Designing a minibinder for a Lachnospiraceae PC4 domain protein

The target is a transcriptional coactivator p15 (PC4) C-terminal domain-containing protein from Lachnospiraceae.

Target sequence: MTANNYEIKENILTLPKENDSDIYHKELNLISWYGKPVKFDIRGWSDDHTRMTKGISLTEDEFIHIARVGLEKLGGKA

Starting binder: SEEEERGERLLRILLDVLRDNDPGMTEEEALREFRPYAEALADWAGRSPKASPKAREFFRDFLAREAAQ

Here is the predicted structure of the unmutated complex.
């Protein structure tokens, strides 16, 4: 058996496909890569999770920094 | 500040990931797609025993600020 290089430990958000014909849908997950402590991961996944898109993995602190900046930009919409 | 600049850089990378499969999406549209991720994380931080005190406090303060506006 080939060793698993990642484990999805928790699914936090699953967004629907934008079109029914799309292969990928976006997810926010906690993922352990190579047995390391979990990180927040945003990327597209096929329905059976056999394929993934390019994505970003973030520590909790990194996600907080992104959230602070991004929400300020969204909250400043006048 | 250096932390604000780091946050901006990371946000830009995330927005590029969101746009990767939708070349017609503008930067502003990608930023709006970020909101459900931030909201989901805020909800998770409020209910999950795995969330650190720092994350729990940050998202609690954020949610209180939004409710006041």
């Amino acid at each position: 058996m080939t060793a698993n290089n990642y484990e999805i430990k928790e699914n936090i958000l699953t967004l629907p496909k934008e079109n029914d014909s799309d292969i990928y849908h976006k997810e926010l997950n906690l993922i352990s890569w190579y047995g390391k402590p979990v990180k927040f991961d945003i990327r597209g996944w096929s329905d059976d999770h056999t394929r993934m898109t390019k994505g970003i993995s973030l520590t909790e602190d990194e996600f907080i920094h992104i959230a602070r900046v991004g929400l300020e930009k969204l909250g400043g919409k006048a | 500040s250096e932390e604000e600049e780091r946050g901006e850089r990371l946000l830009r990378i995330l927005l590029d990931v969101l746009r990767d499969n939708d070349p017609g999406m503008t930067e502003e549209e990608a930023l709006r797609e970020f909101r459900p991720y931030a909201e989901a994380l805020a909800d998770w931080a409020g209910r999950s025993p795995k969330a650190s005190p720092k994350a729990r406090e940050f998202f609690r303060d954020f949610l209180a600020r939004e409710a006041a506006q």

Every structure here, and every gain, loss or lack of change, is computed rather than measured.

1. What do E3Y and K54L do to the starting binder, our first parent? The pair is predicted to be tolerated, and the parent stays. In helix 1, Y3 rests on the target's H65 as E3 did. In helix 3, L54 still meets the target's I64 but cannot form lysine's salt bridge to D61. The binder's R6 pairs with that aspartate instead, which may compensate.

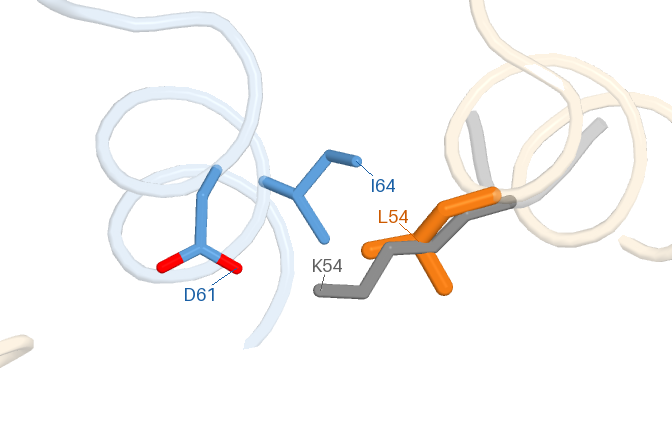
K54L beside the target's D61 and I64, with the old side chain in gray, the new one in orange and target residues in blue. Throughout, dashed lines are the polar contacts of just the one model drawn; some don't hold up in repeat predictions, and the text doesn't count them.

2. How does a mutant with E3K, G7A and L41R fare? It is expected to be a much weaker binder and is dropped. No reliable bound structure emerges. In the parent, L41 of helix 2 lies against the target's F40 and F63, where a charged arginine would probably be costly to bury. The two helix 1 swaps, both near the target's H65, could also contribute.

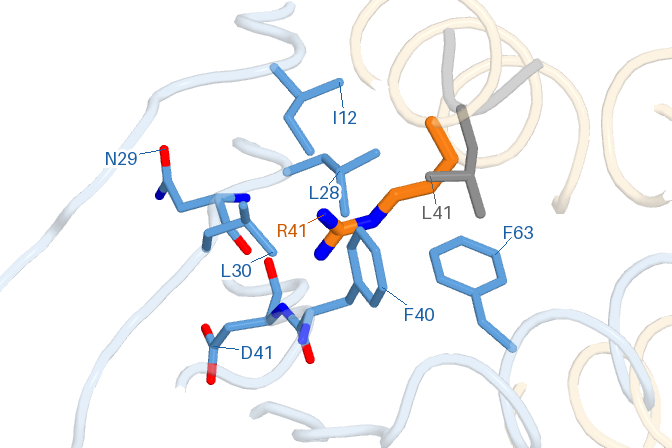
L41R laid onto the parent's pose, near the target's L30, F40 and F63.

3. What happens with L11F and R35E? The mutant ranks about level with the parent, which is kept. F11 in helix 1 retains leucine's contacts with the target's I66 and K73 and extends to V69 and G70. In helix 2, E35 leans on the target's L74 as arginine did, suggesting that this contact depends little on charge.

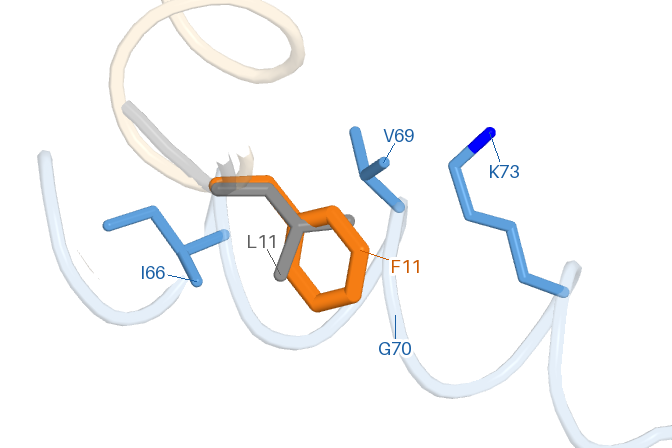
L11F with the target's I66, V69, G70 and K73.

4. What is the effect of E4H, R6K and Y37F together? The predicted effect is positive, and this mutant becomes the parent. In helix 1, E4 only grazed the target's V69, whereas H4 sits against it and hydrogen-bonds to E72. K6 bridges to the target's D61 and touches H65, where R6 had no lasting partner. In helix 2, F37 keeps the target's L13, L15, L28 and I42 and adds K26. Shedding a hydroxyl may suit that oily patch, but no swap can be credited alone.

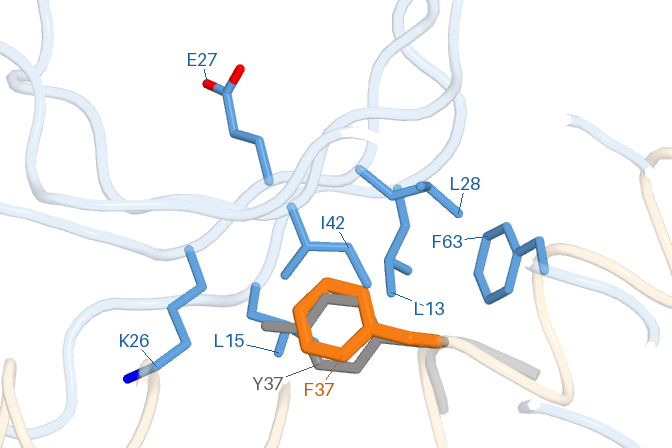
Y37F among the target's L13, L15, K26, L28 and I42.

5. What does R35I do by itself? It is predicted to be neutral and is not retained. Isoleucine touches the target's L74 just as arginine did, while a few contacts shift elsewhere. With glutamate also accepted, this helix 2 position seems to need little more than some side-chain carbon against the leucine.

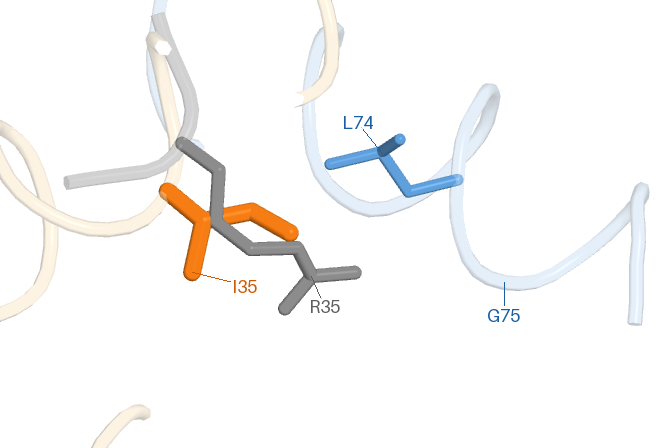
R35I next to the target's L74 and G75.

6. How do F34L and F37Y, both in helix 2, compare with the parent? They rank much the same, so the parent stands. The smaller L34 holds the target's I66 and G70 but lets go of F63 and A67. Y37 keeps the hydrophobic patch around the target's L13 and loses K26. Unless the swaps offset each other, removing the hydroxyl was probably not the main benefit in mutant 4.

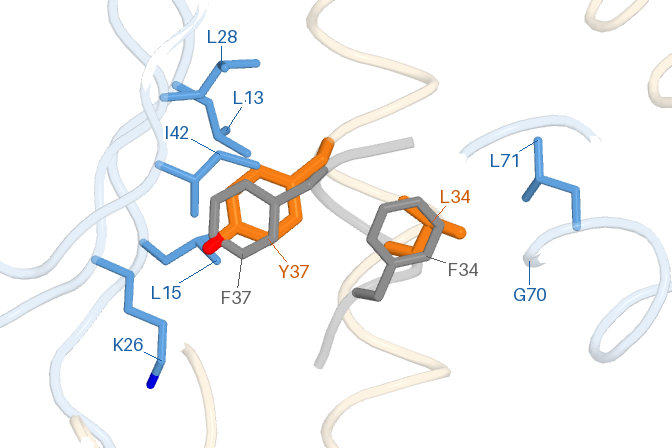
F37Y and F34L with the target's L13, L15, L28, I42, G70 and L71.

7. What comes of E3K, L11S and E66V? They are predicted to be severely damaging and are discarded. The model cannot place this mutant with confidence. The parent's L11 covers the target's I66, V69 and K73, a surface that small, polar serine would probably leave bare. E3K also replaces a salt bridge to the target's R68 with possible repulsion, while E66 in helix 3 had no stable partner. The causes cannot be separated.

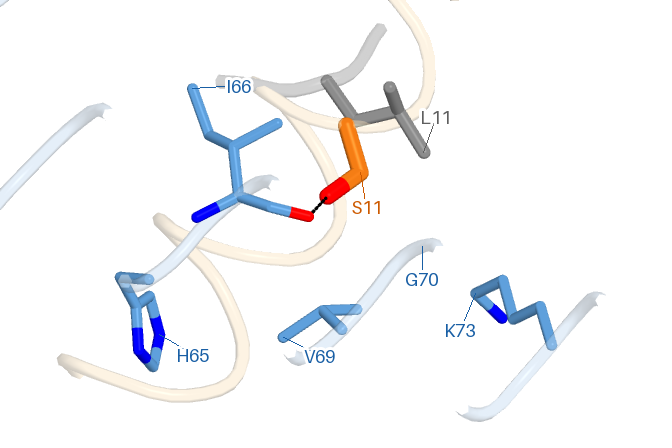
L11S facing the target's I66, V69, G70 and K73.

8. How does the binder respond to K6E and D22T? The mutant is expected to be a stronger binder and takes over as parent. D22, in the loop after helix 1, sat near the like-charged E18 of the target. Neutral T22 nestles against that glutamate and hydrogen-bonds to the target's K26, a plausible source of the gain. E6 still touches the target's H65, but gives up the D61 salt bridge and approaches the negative E62. Its contacts do not explain an improvement.

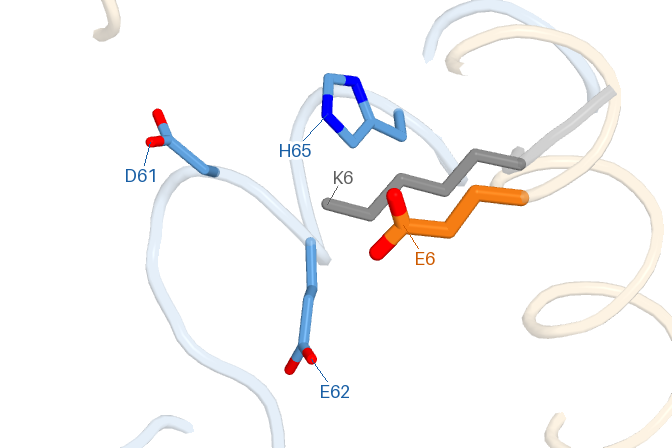
K6E near the target's D61, E62 and H65.

9. What does F58R do in helix 3? It is predicted to weaken binding, so phenylalanine stays. The ring lay across the target's I64, A67 and R68. Arginine keeps only I64 and brings its positive charge close to R68. Lost hydrophobic cover and repulsion may both count.

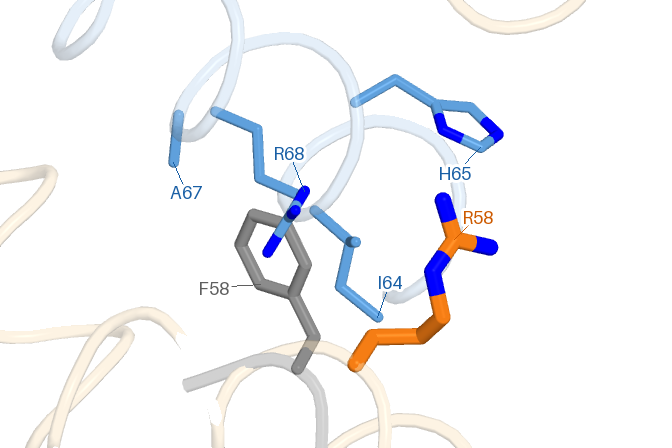
F58R with the target's I64, A67 and R68.

10. What about A51R, in the loop before helix 3? It ranks worse and is set aside. Alanine scarcely reached the target's E60. Arginine forms a salt bridge with the target's E10, but the binder's K50 loses its own bridge to that residue. The backbone hydrogen bond to the target's E60 also moves from S52 to A55. The new pairing seems to displace an existing one and unsettle the loop.

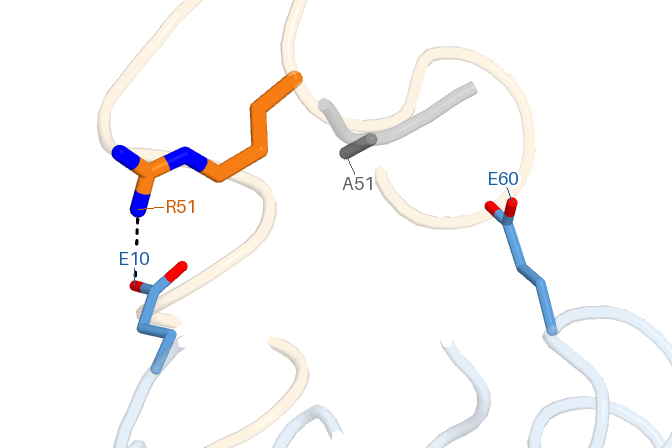
R51 and the original alanine of A51R, shown with the target's E10 and E60.

11. How does F58D fare? The predicted effect is negative, and the parent is unchanged. Aspartate makes a salt bridge with the target's R68 but abandons I64 and A67. Since both charges do worse here, the ring's hydrophobic cover probably matters more than charge matching.

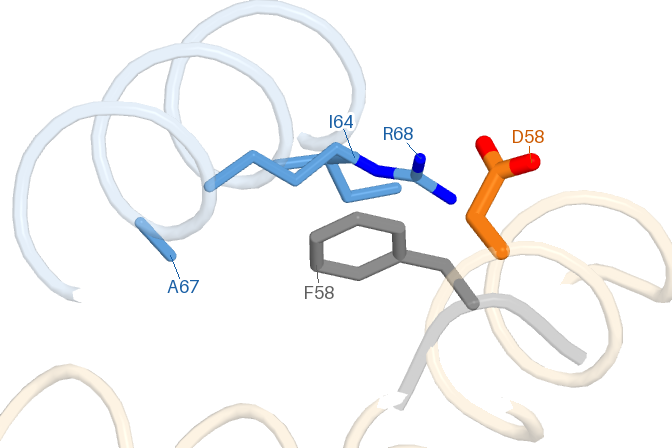
F58D with the target's I64, A67 and R68.

12. What follows from L11V, A40Y and K50H? The mutant ranks far worse and goes no further. Its bound position is too uncertain to read contacts from. Valine may be too short for L11's place on the target's I66, V69 and K73. Tyrosine could crowd the target's L13, which A40 of helix 2 touches, and histidine is unlikely to sustain K50's salt bridge to the target's E10. Any of these could be responsible.

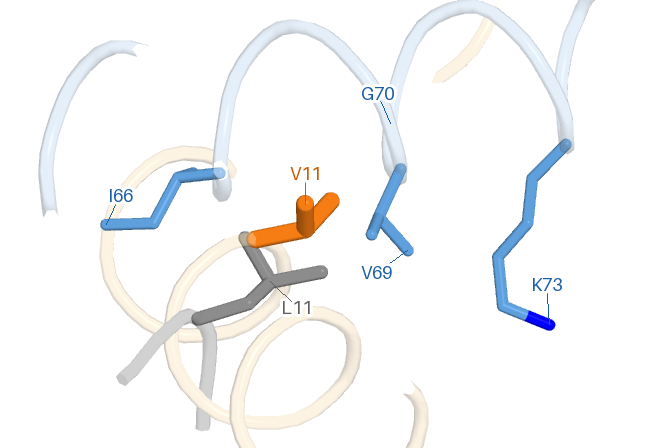
L11V beside the target's I66, V69, G70 and K73.

13. What does L31M do in helix 2? It is predicted to be tolerated, and leucine is kept. Methionine stays on the target's L74 and trades K73 for G70, while the binder's F34 shifts from the target's A67 to L74. One flexible hydrophobic side chain apparently serves as well as the other.

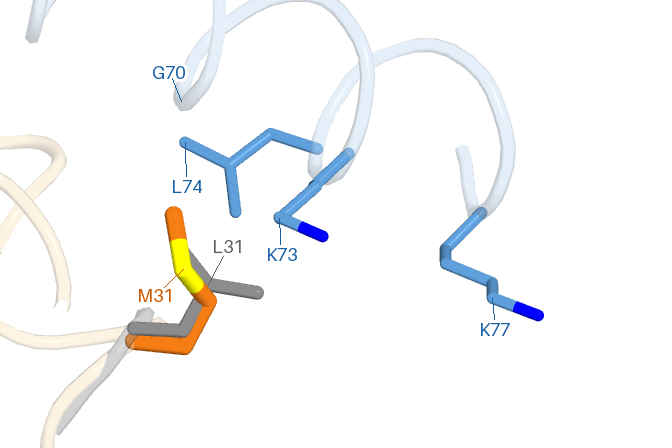
L31M near the target's G70, K73 and L74.

14. How do L31F and F58Y perform together? This mutant is expected to be a weaker binder and is not adopted. F31 keeps the target's K73 and L74 and adds G70. Y58 holds the target's I64 and R68 but loses A67, as arginine and aspartate did. That shared loss points toward position 58, although the bulkier F31 may contribute, and the binder's H4 also loses its hydrogen bond to the target's E72.

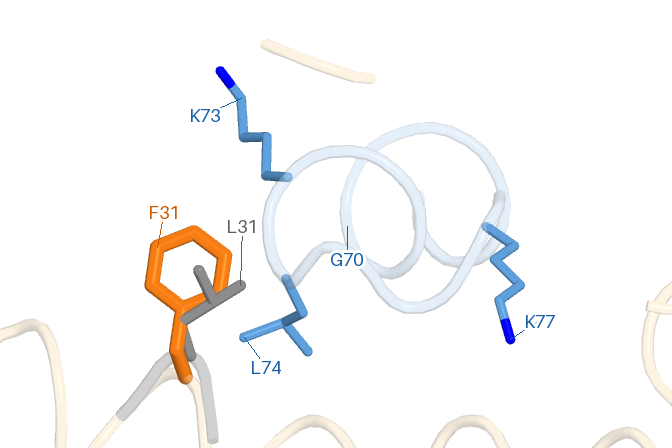
L31F near the target's G70, K73 and L74.

15. What is the effect of L18F, late in helix 1? Predicted binding is essentially unchanged, so the parent remains. The ring keeps leucine's contact with the target's K26 and reaches I42. Nearby binder residues gain contacts with the target's K54 but lose others with E18, K26 and T53, so the changes may cancel.

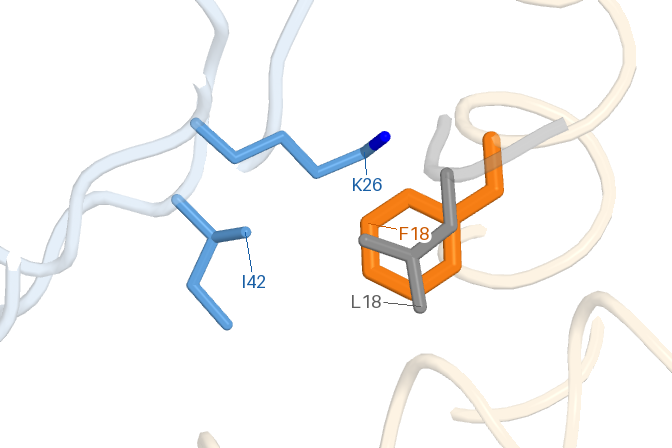
L18F with the target's K26 and I42.

16. What does E66L do near the end of helix 3? It is predicted to strengthen binding and gives the new parent. Glutamate had no consistent contact, whereas leucine settles on the target's L71. The binder's F34 and F59 also pick up the target's L74 and I64, respectively. This swap comes alone, so the gain belongs to it, probably because it extends the hydrophobic interface.

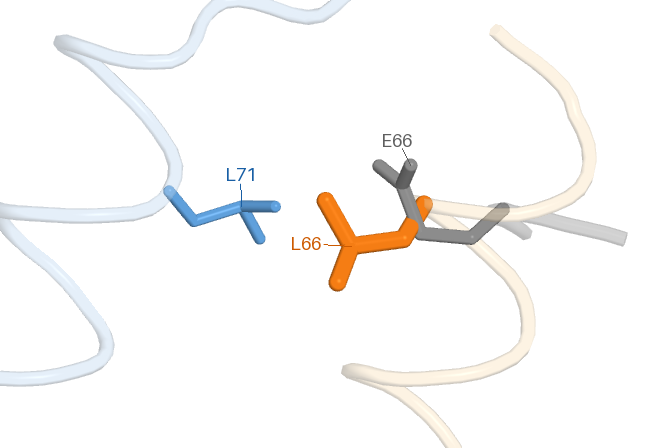
E66L and the target's L71.

17. How do N21T and L66I compare with that parent? The predicted effect is neutral, and neither is carried forward. I66 meets the target's L71 as leucine did, suggesting that either branched hydrophobe will serve. At the end of helix 1, T21 keeps the target's K26 but loses asparagine's contact and hydrogen bond with T53, which therefore look dispensable.

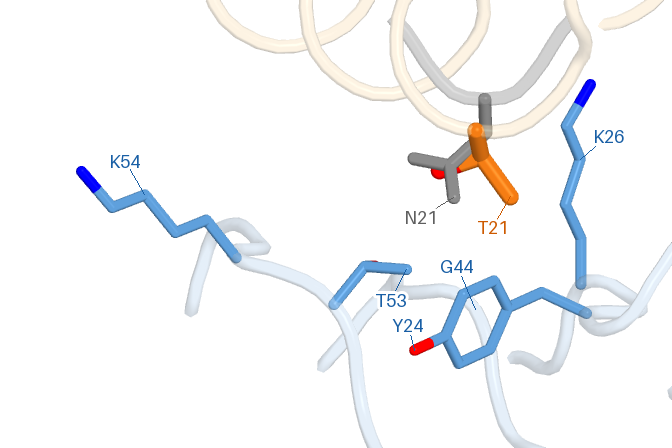
N21T with the target's Y24, K26, T53 and K54.

18. What happens with G7E and N21V? The pair is predicted to be damaging and is dropped. G7 in helix 1 only brushed the target's H65, I66 and V69. E7 hydrogen-bonds to that histidine, but the binder's E3 loses it, and H4 loses its bond to the target's E72. V21 gives up the hydrogen bond to the target's T53 while adding Y24 and G44. Threonine lost that bond without apparent cost, so crowding at position 7 is a plausible cause, though not an isolated one.

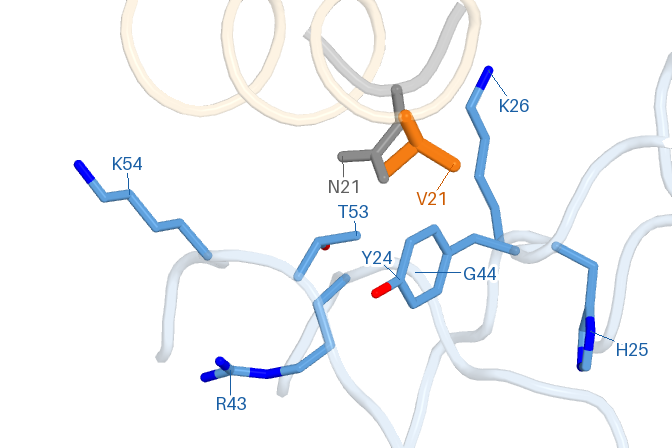
N21V among the target's Y24, K26, G44 and T53.

19. What do G7Y and L11Y do? They are predicted to weaken binding greatly, and the parent is kept. Y7 presses on the target's E62 and H65, while Y11 covers I66, V69, G70 and K73, as F11 did. The binder's E3 and H4 come away from the target's H65 and V69. Bulk at position 7 may pry up the start of helix 1, though the hydroxyl at 11 could also be costly.

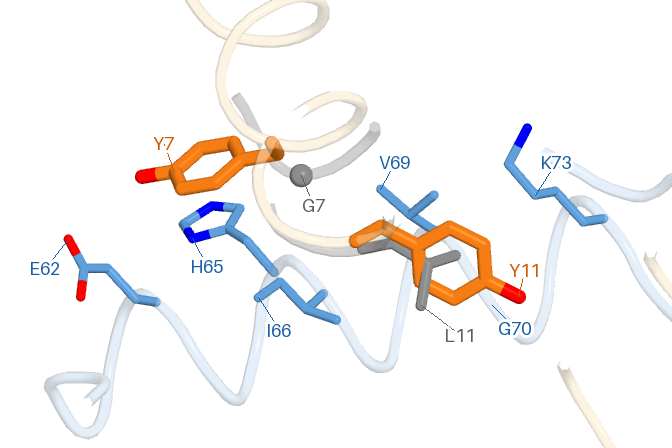
L11Y and G7Y with the target's E62, H65, I66, V69, G70 and K73.

The best design overall is mutant 16, which carries E4H, R6E (by way of lysine), D22T, Y37F and E66L. It ranks far better than the start, and its interface is predicted with confidence.

Final binder: SEEHEEGERLLRILLDVLRDNTPGMTEEEALREFRPFAEALADWAGRSPKASPKAREFFRDFLARLAAQ

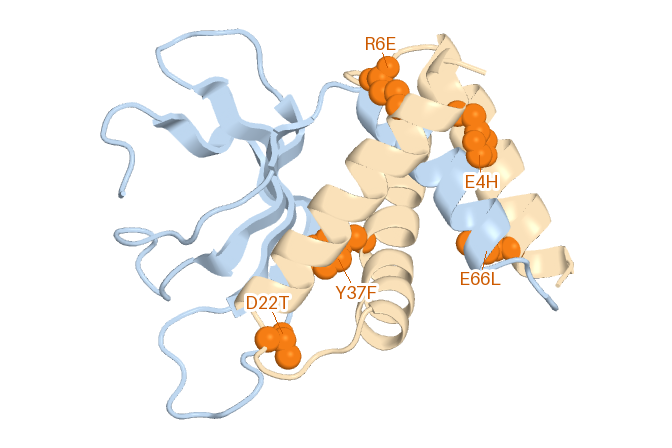
The final complex, with the target in pale blue, the binder in pale orange and side chains that differ from the start as orange spheres.

The predictions favor broad hydrophobic cover of the target's last helix and neighboring strands. The clearest evidence is for phenylalanine at binder position 58, over the target's I64, A67 and R68, and leucine or isoleucine at 66, against L71. Leucine or phenylalanine suits 11, and an aromatic ring suits 37. The binder's L10, L14, L41 and W44 complete the hydrophobic face, though none is tested alone. Positions 18, 31 and 34 accept some hydrophobic alternatives, and 35 is permissive.

At the edges, the favored designs have H4 bonding to the target's E72, neutral T22 beside its E18, and the K50 and S52 loop meeting its E10 and E60. H4 and T22 each arrive with other swaps, so their individual value is uncertain.

The predictions disfavor either charge at binder position 58 and arginine at 51. Less certainly, since these only appear in combinations, they argue against replacing G7, shortening L11, enlarging A40, or placing positive charge at 3 or 41. A new contact is no guarantee of a predicted gain, especially when it displaces one the binder already has.